The target is a Dabb family protein from Bacteroidota.

Target sequence: MPSEQLPATKKSTDMKEPFVHAVYFWLKEPENLEARKKFEASIKAFIQQSAYVRSSHIGTPAPTSRPVIDSSYSYSLVVTFDSKEDQDKYQEEPVHLKFIEECKELWEKVVVYDSIVLGNEK

Starting nanobody, numbered sequentially along its chain: QVQLQESGGGLVQAGGSLRLSCKASGIDVSINFMTWYRQAPGKERELVALIHYTGGTDTVDSVKGRFTISRDNVQNTVYLEMNNLKPEDTAVYYCNAWSWETMKSYWGQGTQVTVSS

Co-folded model of the target and the binder:
């Protein structure tokens, strides 16, 4: 039997949302279990309560080790939105402001990559 | 080099109003996370209100409808408008600026608000 044939553009879970917000967090004390528990509880509650997040992934560095892999972060957050306008609303949500207030003193570094689906930049 | 100067505190009768100001230098209030806290005698410092760089705000339930946080980006100043003040609002009020550049909080020295019955 031929192997499963996938179209060149098809994925099992194509992302519908045109806007992706990817955030990487470095904790000041990455081995501090209390800090990790606080961050995890706060970010999970925030994402669960947001009215604008359509899809989400909260993770830690995967156990991969190629030279191009940067696994130095403590946590990643990837969320999707229907539009930039919804991402702007997400930024203003009380639950998002609460997350920042609760966690800002835990962070050593935060890096954000916002992207729009290819062909939709206007 | 970051400095926050609170002003506008004082003694006021219950039901009165005050407007606190937090003048910032060395940090841009229009792109950072700004917060008012207060600390009553014998109590821990507690959140009062916060403003995001996009203009989104939130206030804690105990002051909702009475206190409003705002800012003036030209004057680089954050305000706390306090209305219908109650004796339980008596505290030292602190401005806090969170810098996304340094990943640090900066604190003012505080301004005393005393509400008499």

All structures and effects described here come from computation, not experiment.

## Candidate 1: D58E

Checked computationally, D58E looks like a downgrade in binding. In the binder's CDR2, Asp58 rests against target Pro94, and the longer glutamate also reaches Leu97. However, binder Trp98 loses target Glu105 and binder Met103 loses target Trp107, which may outweigh that gain.

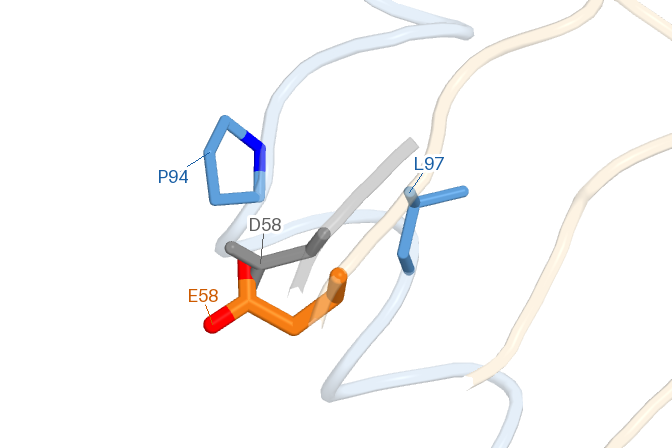
D58E beside target Pro94 and Leu97, with the old side chain gray, the new one orange and target residues blue. Dashes in these pictures mark polar contacts in a single prediction; the discussion ignores those that don't recur across predictions.

## Candidate 2: F33Y

For F33Y, predicted binding is weaker than in the starting design. Binder Phe33, in CDR1, lies across target Leu97, Ile100, Glu101 and Lys104. Tyrosine hydrogen-bonds to the Leu97 backbone but packs only against Ile100, apparently a poor exchange.

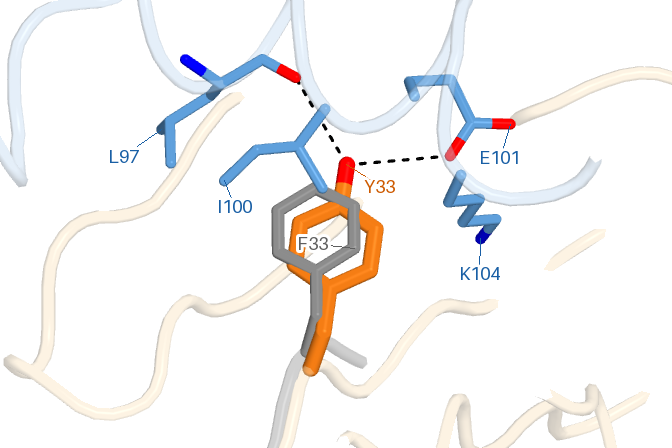
F33Y with target Leu97, Ile100, Glu101 and Lys104.

## Candidate 3: F33N

With F33N in place, the binder is predicted to fall far below the starting design. No reliable binding mode emerges. Small, polar asparagine probably cannot replace the ring's broad nonpolar contact with the target helix.

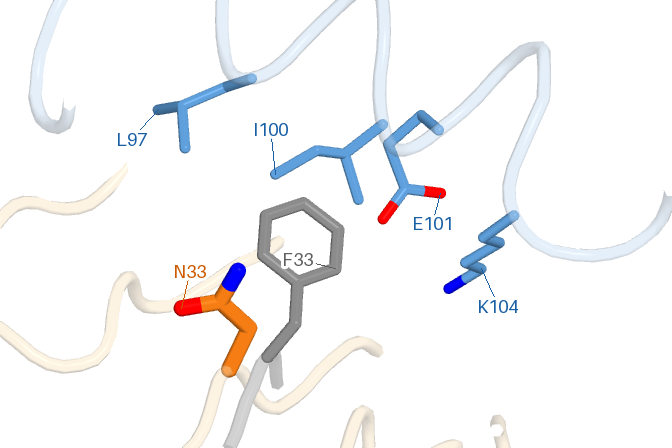
F33N near target Leu97, Ile100, Glu101 and Lys104.

## Candidate 4: L50R

The predicted affinity of L50R comes out far behind the starting design. Binder Leu50, in CDR2, meets target Leu97, whereas the arginine variant cannot be placed with confidence. A long, charged side chain likely disrupts this hydrophobic pairing.

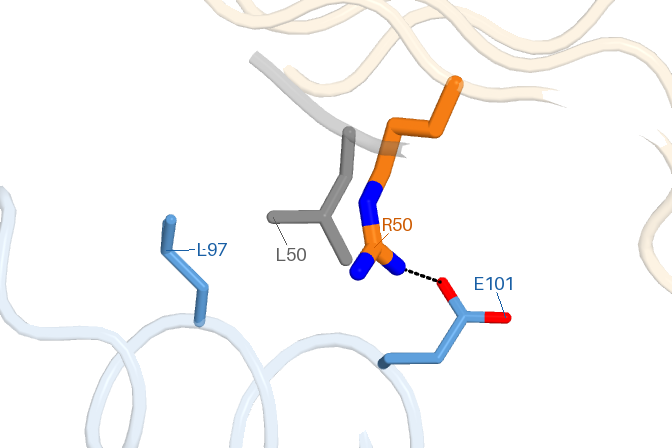
L50R with target Leu97 and Glu101.

## Candidate 5: Y53D

Y53D looks like an upgrade in modelled binding and becomes the best design so far. The binder's CDR2 residue Tyr53 only grazes target Gln91, and aspartate makes no persistent target contact, so the contacts do not explain the gain.

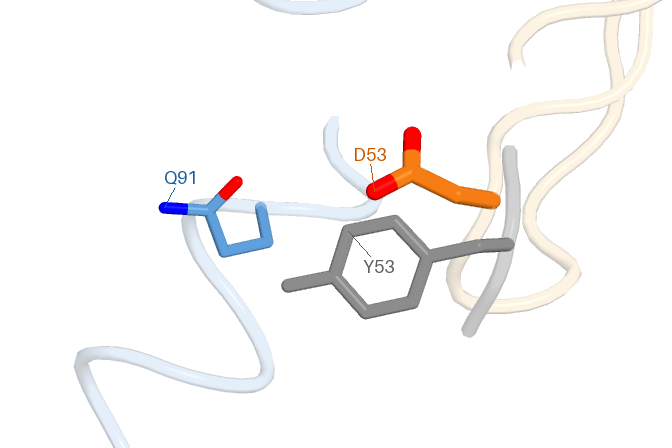
Y53D near target Gln91.

## Candidate 6: W98F and M103I

For W98F with M103I, predicted binding improves, and both CDR3 mutations are carried forward. Binder Trp98 lies against target Lys104 and Glu105, while phenylalanine keeps Lys104 and trades Glu105 for Trp107. Binder Ile103 retains methionine's contacts with target Trp107 and the strand residues Glu108, Lys109 and Val110. Better nonpolar packing around Trp107 is plausible, but neither mutation can be credited alone.

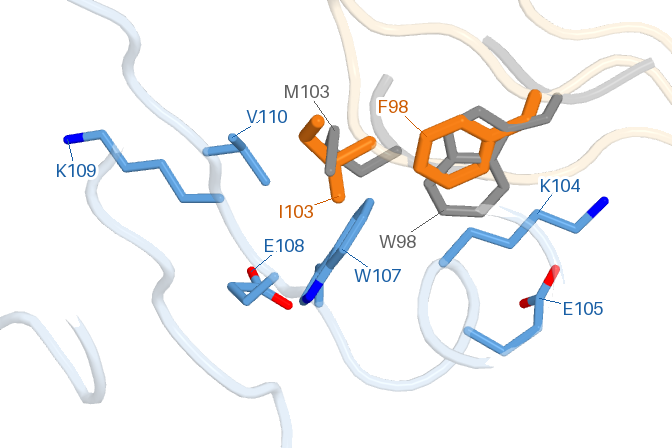
W98F and M103I with target Lys104, Glu105 and Trp107 through Val110.

## Candidate 7: F33R and T54N

With F33R and T54N, the binder is predicted to perform far worse than the best design so far, and its placement is uncertain. The pair removes both the Phe33 ring and the binder's CDR2 residue Thr54, which hydrogen-bonds to target Glu92. Their effects cannot be separated.

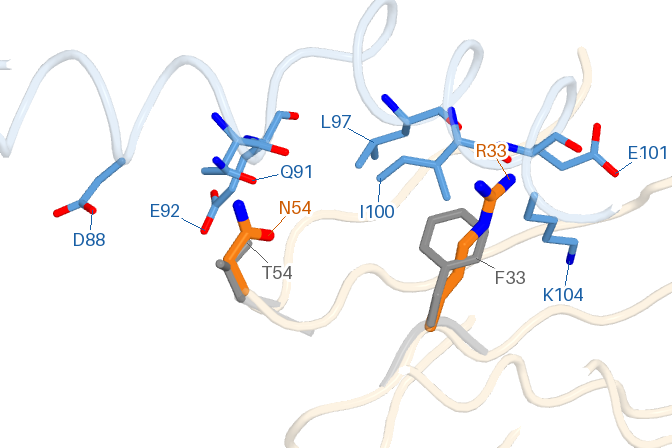
F33R and T54N laid onto the earlier design's pose, near target Glu92, Leu97, Ile100 and Glu101.

## Candidate 8: I103W

The computed affinity of I103W falls far behind the best design so far. Binder Ile103 fits against target Trp107 through Val110, but tryptophan yields no dependable complex. Since methionine also fits here, the rigid indole is probably too bulky.

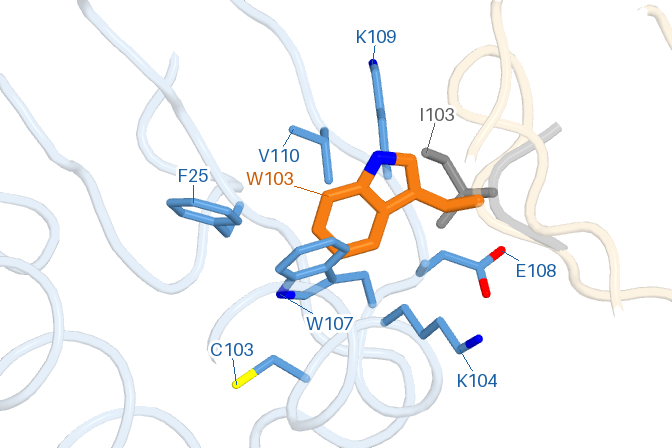
I103W laid onto the earlier design's pose, beside target Trp107 through Val110.

## Candidate 9: T54Y

In the model, T54Y looks like a binding upgrade, and it is retained. Tyrosine gives up threonine's hydrogen bond to target Glu92 but spreads across Asp88, Gln91 and Glu92. Binder Phe33 also regains contact with target Leu97. The ring's wider coverage of the helical surface likely outweighs the lost bond.

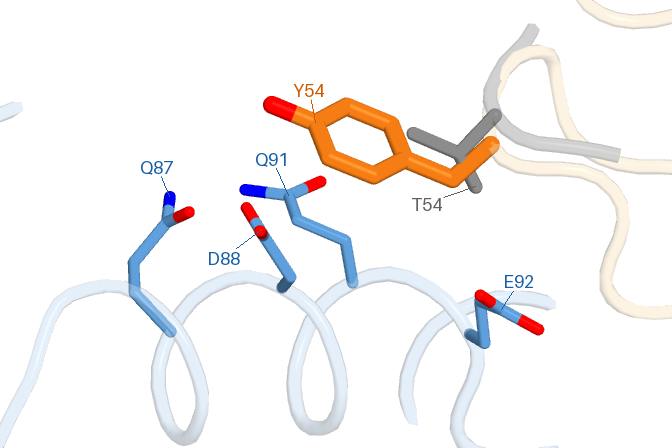
T54Y with target Gln87, Asp88, Gln91 and Glu92.

## Candidate 10: G56A

For G56A, predicted binding is about unchanged, so glycine stays. Binder Gly56, in CDR2, just brushes target Glu92 and Leu97, while alanine packs against Glu92. Binder Tyr54 gains a hydrogen bond to target Asp88, but binder His52 loses target His96, and these shifts may cancel.

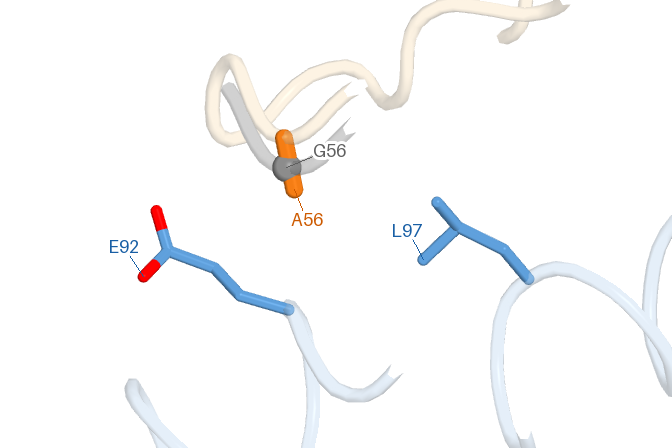
G56A with target Glu92 and Leu97.

## Candidate 11: F98E and S105W

With F98E and S105W, the binder is predicted to trail the best design so far by a wide margin. The CDR3 mutations remove Phe98's packing against target Lys104 and Trp107, along with Ser105's hydrogen bond to target Glu105. No credible binding mode remains, and either change could be responsible.

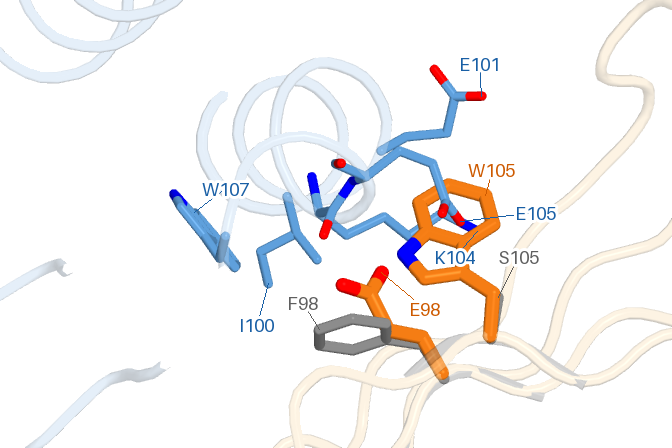
F98E and S105W laid onto the earlier design's pose, near target Lys104, Glu105 and Trp107.

## Candidate 12: G56Y

The predicted affinity of G56Y comes out far behind the best design so far. Tyrosine reaches target Glu92, and binder Thr35 gains a hydrogen bond to target Lys104. However, binder Phe33, Leu50 and His52 lose target Leu97, Glu101 and Gln91, respectively. A ring may displace the binder where a methyl group is tolerated.

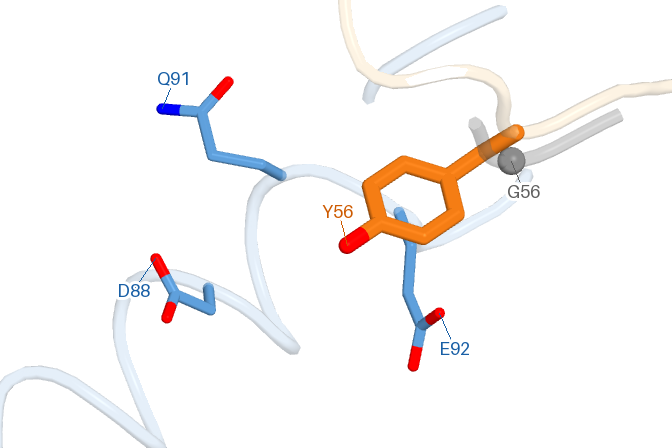
G56Y with target Asp88, Gln91 and Glu92.

## Candidate 13: H52N

H52N looks like an upgrade in computed binding and joins the best design so far. In CDR2, asparagine preserves histidine's hydrogen bond to the target Gln91 backbone and its packing against Leu97, but drops the other contacts with Gln91 and His96. Binder Asp58 regains target Pro94, while binder Tyr37, Tyr54 and Ile103 loosen their contacts. The smaller amide may fit more easily, although the contacts offer no clear explanation.

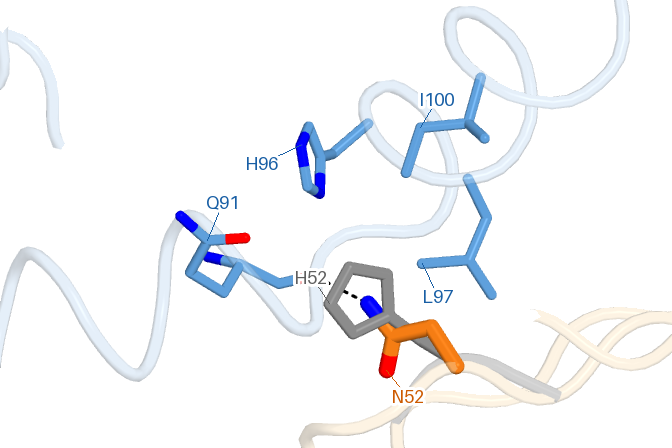
H52N with target Gln91, His96, Leu97 and Ile100.

## Candidate 14: F98E

For F98E alone, predicted binding is far weaker, with no trustworthy pose. Glutamate could in principle pair with target Lys104, but the result suggests that nonpolar packing against that lysine and Trp107 matters more. This mutation would suffice to explain candidate 11.

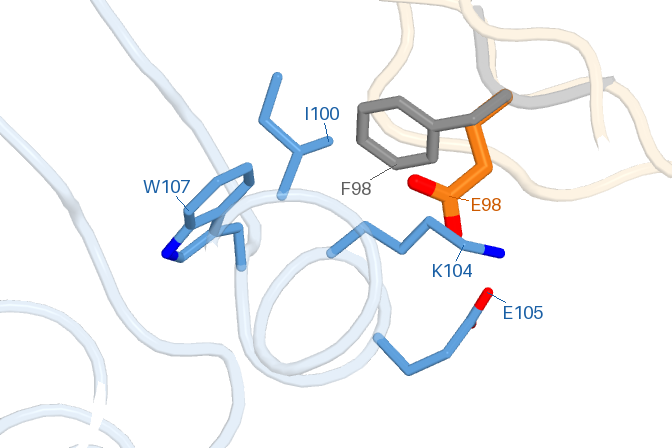
F98E laid onto the earlier design's pose, near target Lys104, Glu105 and Trp107.

## Candidate 15: F33M

With F33M in place, the binder is predicted to roughly match the best design so far, which keeps phenylalanine. Methionine holds target Ile100 and Glu101 but not Leu97 or Lys104, and binder Tyr37 replaces Ser105 in hydrogen-bonding to Lys104. A sizeable hydrophobic side chain appears sufficient here, even without a ring.

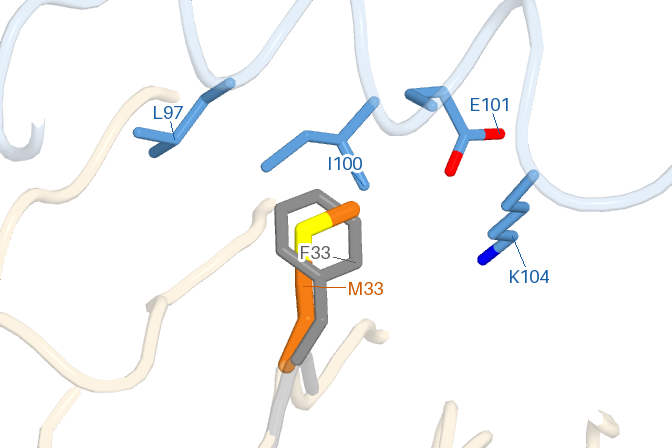
F33M with target Leu97, Ile100, Glu101 and Lys104.

## Candidate 16: Y54L and G56Q

The modelled affinity of Y54L with G56Q comes out behind the best design so far. Binder Leu54 keeps target Gln91 but loses Asp88, while binder Gln56 packs against target Glu92 and Leu97. Binder Asp58 also leaves target Pro94. Reduced coverage at position 54 or crowding at 56 could account for the decline.

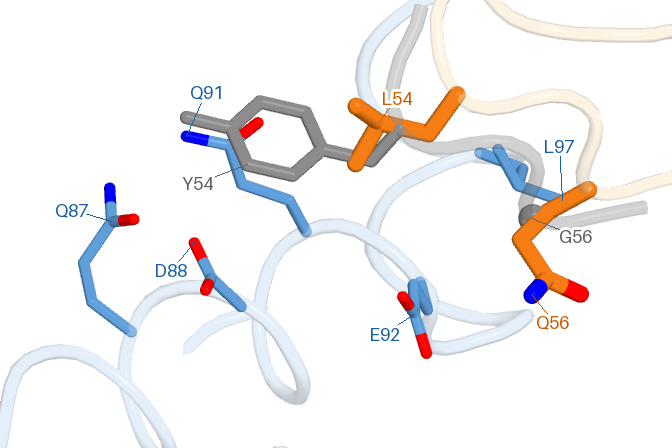
Y54L and G56Q with target Asp88, Gln91, Glu92 and Leu97.

## Candidate 17: F33Y

Checked computationally on the updated binder, F33Y looks like a downgrade in binding. Here tyrosine keeps all of phenylalanine's packing and hydrogen-bonds to target Glu101 and the Leu97 backbone. Yet binder Tyr37 and Leu50 stop packing against Glu101, and binder Asp58 loses target Pro94. As in candidate 2, the hydroxyl seems to gain hydrogen bonding at the expense of packing.

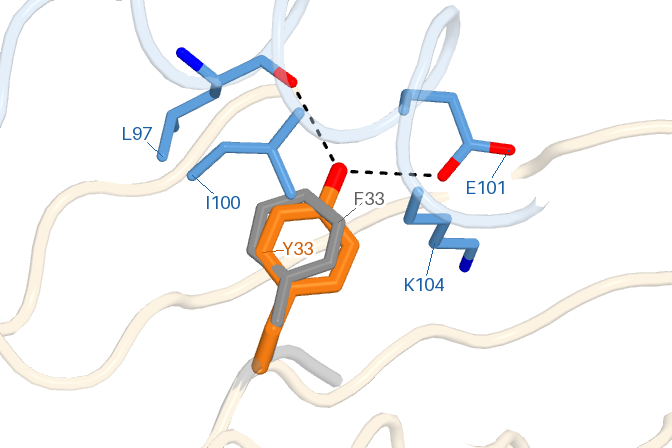
F33Y with target Leu97, Ile100, Glu101 and Lys104.

## Candidate 18: F33D and G56K

For F33D with G56K, predicted binding is much weaker. Binder Asp33 scarcely reaches target Ile100, while binder Lys56 contacts target Glu92. Binder Asn96 also loses its hydrogen bond to target Lys104. Losing the hydrophobic group at 33 is a likely cause, given F33N, but lysine may contribute.

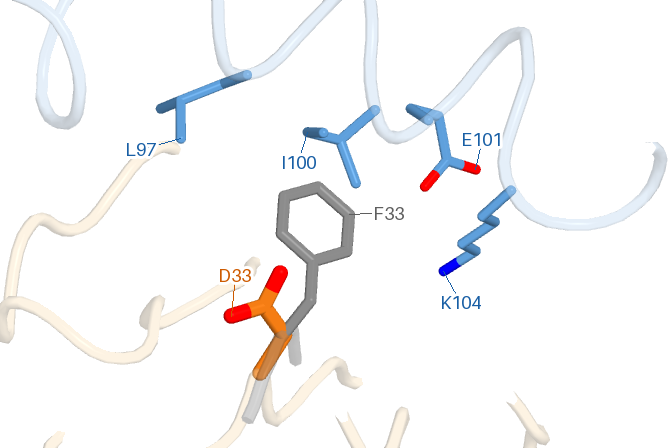
F33D with target Leu97, Ile100, Glu101 and Lys104.

## Candidate 19: Y54T and I103M

With Y54T and I103M, the binder is predicted to underperform the best design so far. Both restore starting residues. Threonine touches target Gln91 but not Asp88, while methionine adds target Lys109 to isoleucine's contacts. The decline fits the earlier benefit of Tyr54, though neither reversal is isolated here.

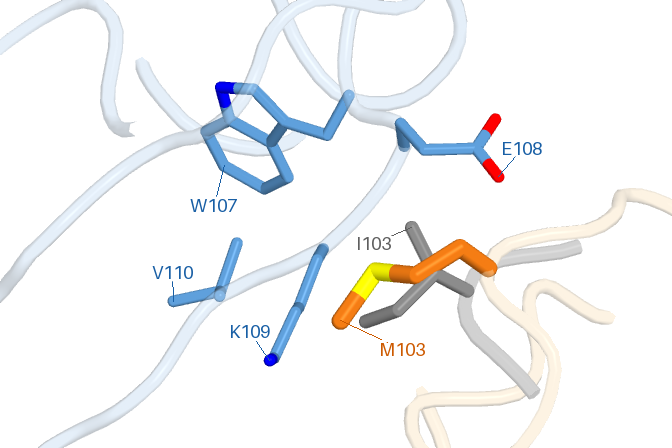
I103M with target Trp107, Glu108, Lys109 and Val110.

## Final design and target preferences

The best design overall is candidate 13, carrying H52N, Y53D, T54Y, W98F and M103I. It is predicted to bind far better than the start, with a confidently modelled interface.

Final sequence: QVQLQESGGGLVQAGGSLRLSCKASGIDVSINFMTWYRQAPGKERELVALINDYGGTDTVDSVKGRFTISRDNVQNTVYLEMNNLKPEDTAVYYCNAFSWETIKSYWGQGTQVTVSS

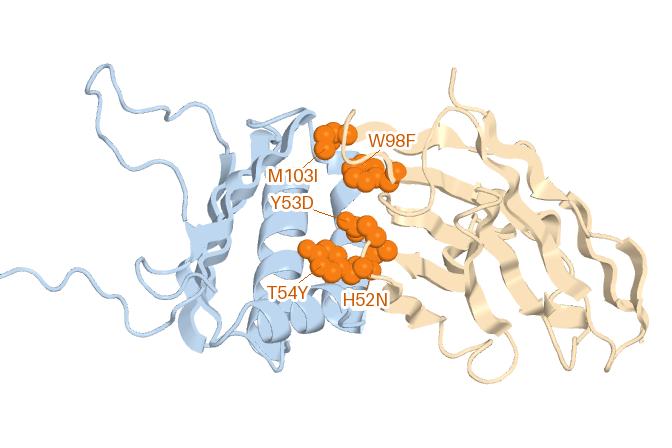
The final complex, with the target pale blue, the binder pale orange and side chains that differ from the start as orange spheres.

The predictions favor nonpolar coverage of the target helix from Leu97 to Lys104, with phenylalanine or methionine at binder position 33 and leucine at 50. Around target Trp107 and the following strand, they favor Phe98 together with Ile103, alongside the unchanged binder Trp100. Near target Asp88 and Gln91, they favor a tyrosine ring at 54, a compact hydrogen-bonding asparagine at 52 and, for unclear reasons, aspartate at 53. Binder Tyr37, Asn96 and Ser105 supply hydrogen bonds to target Glu101, Lys104 and Glu105, although none is varied alone.

The predictions disfavor polar side chains or an added hydroxyl at binder position 33, arginine at 50, glutamate at 58 or 98, and bulky rings at 56 or 103. Despite the many charged residues on this target surface, they generally favor well-fitted packing over added charges or hydrogen bonds.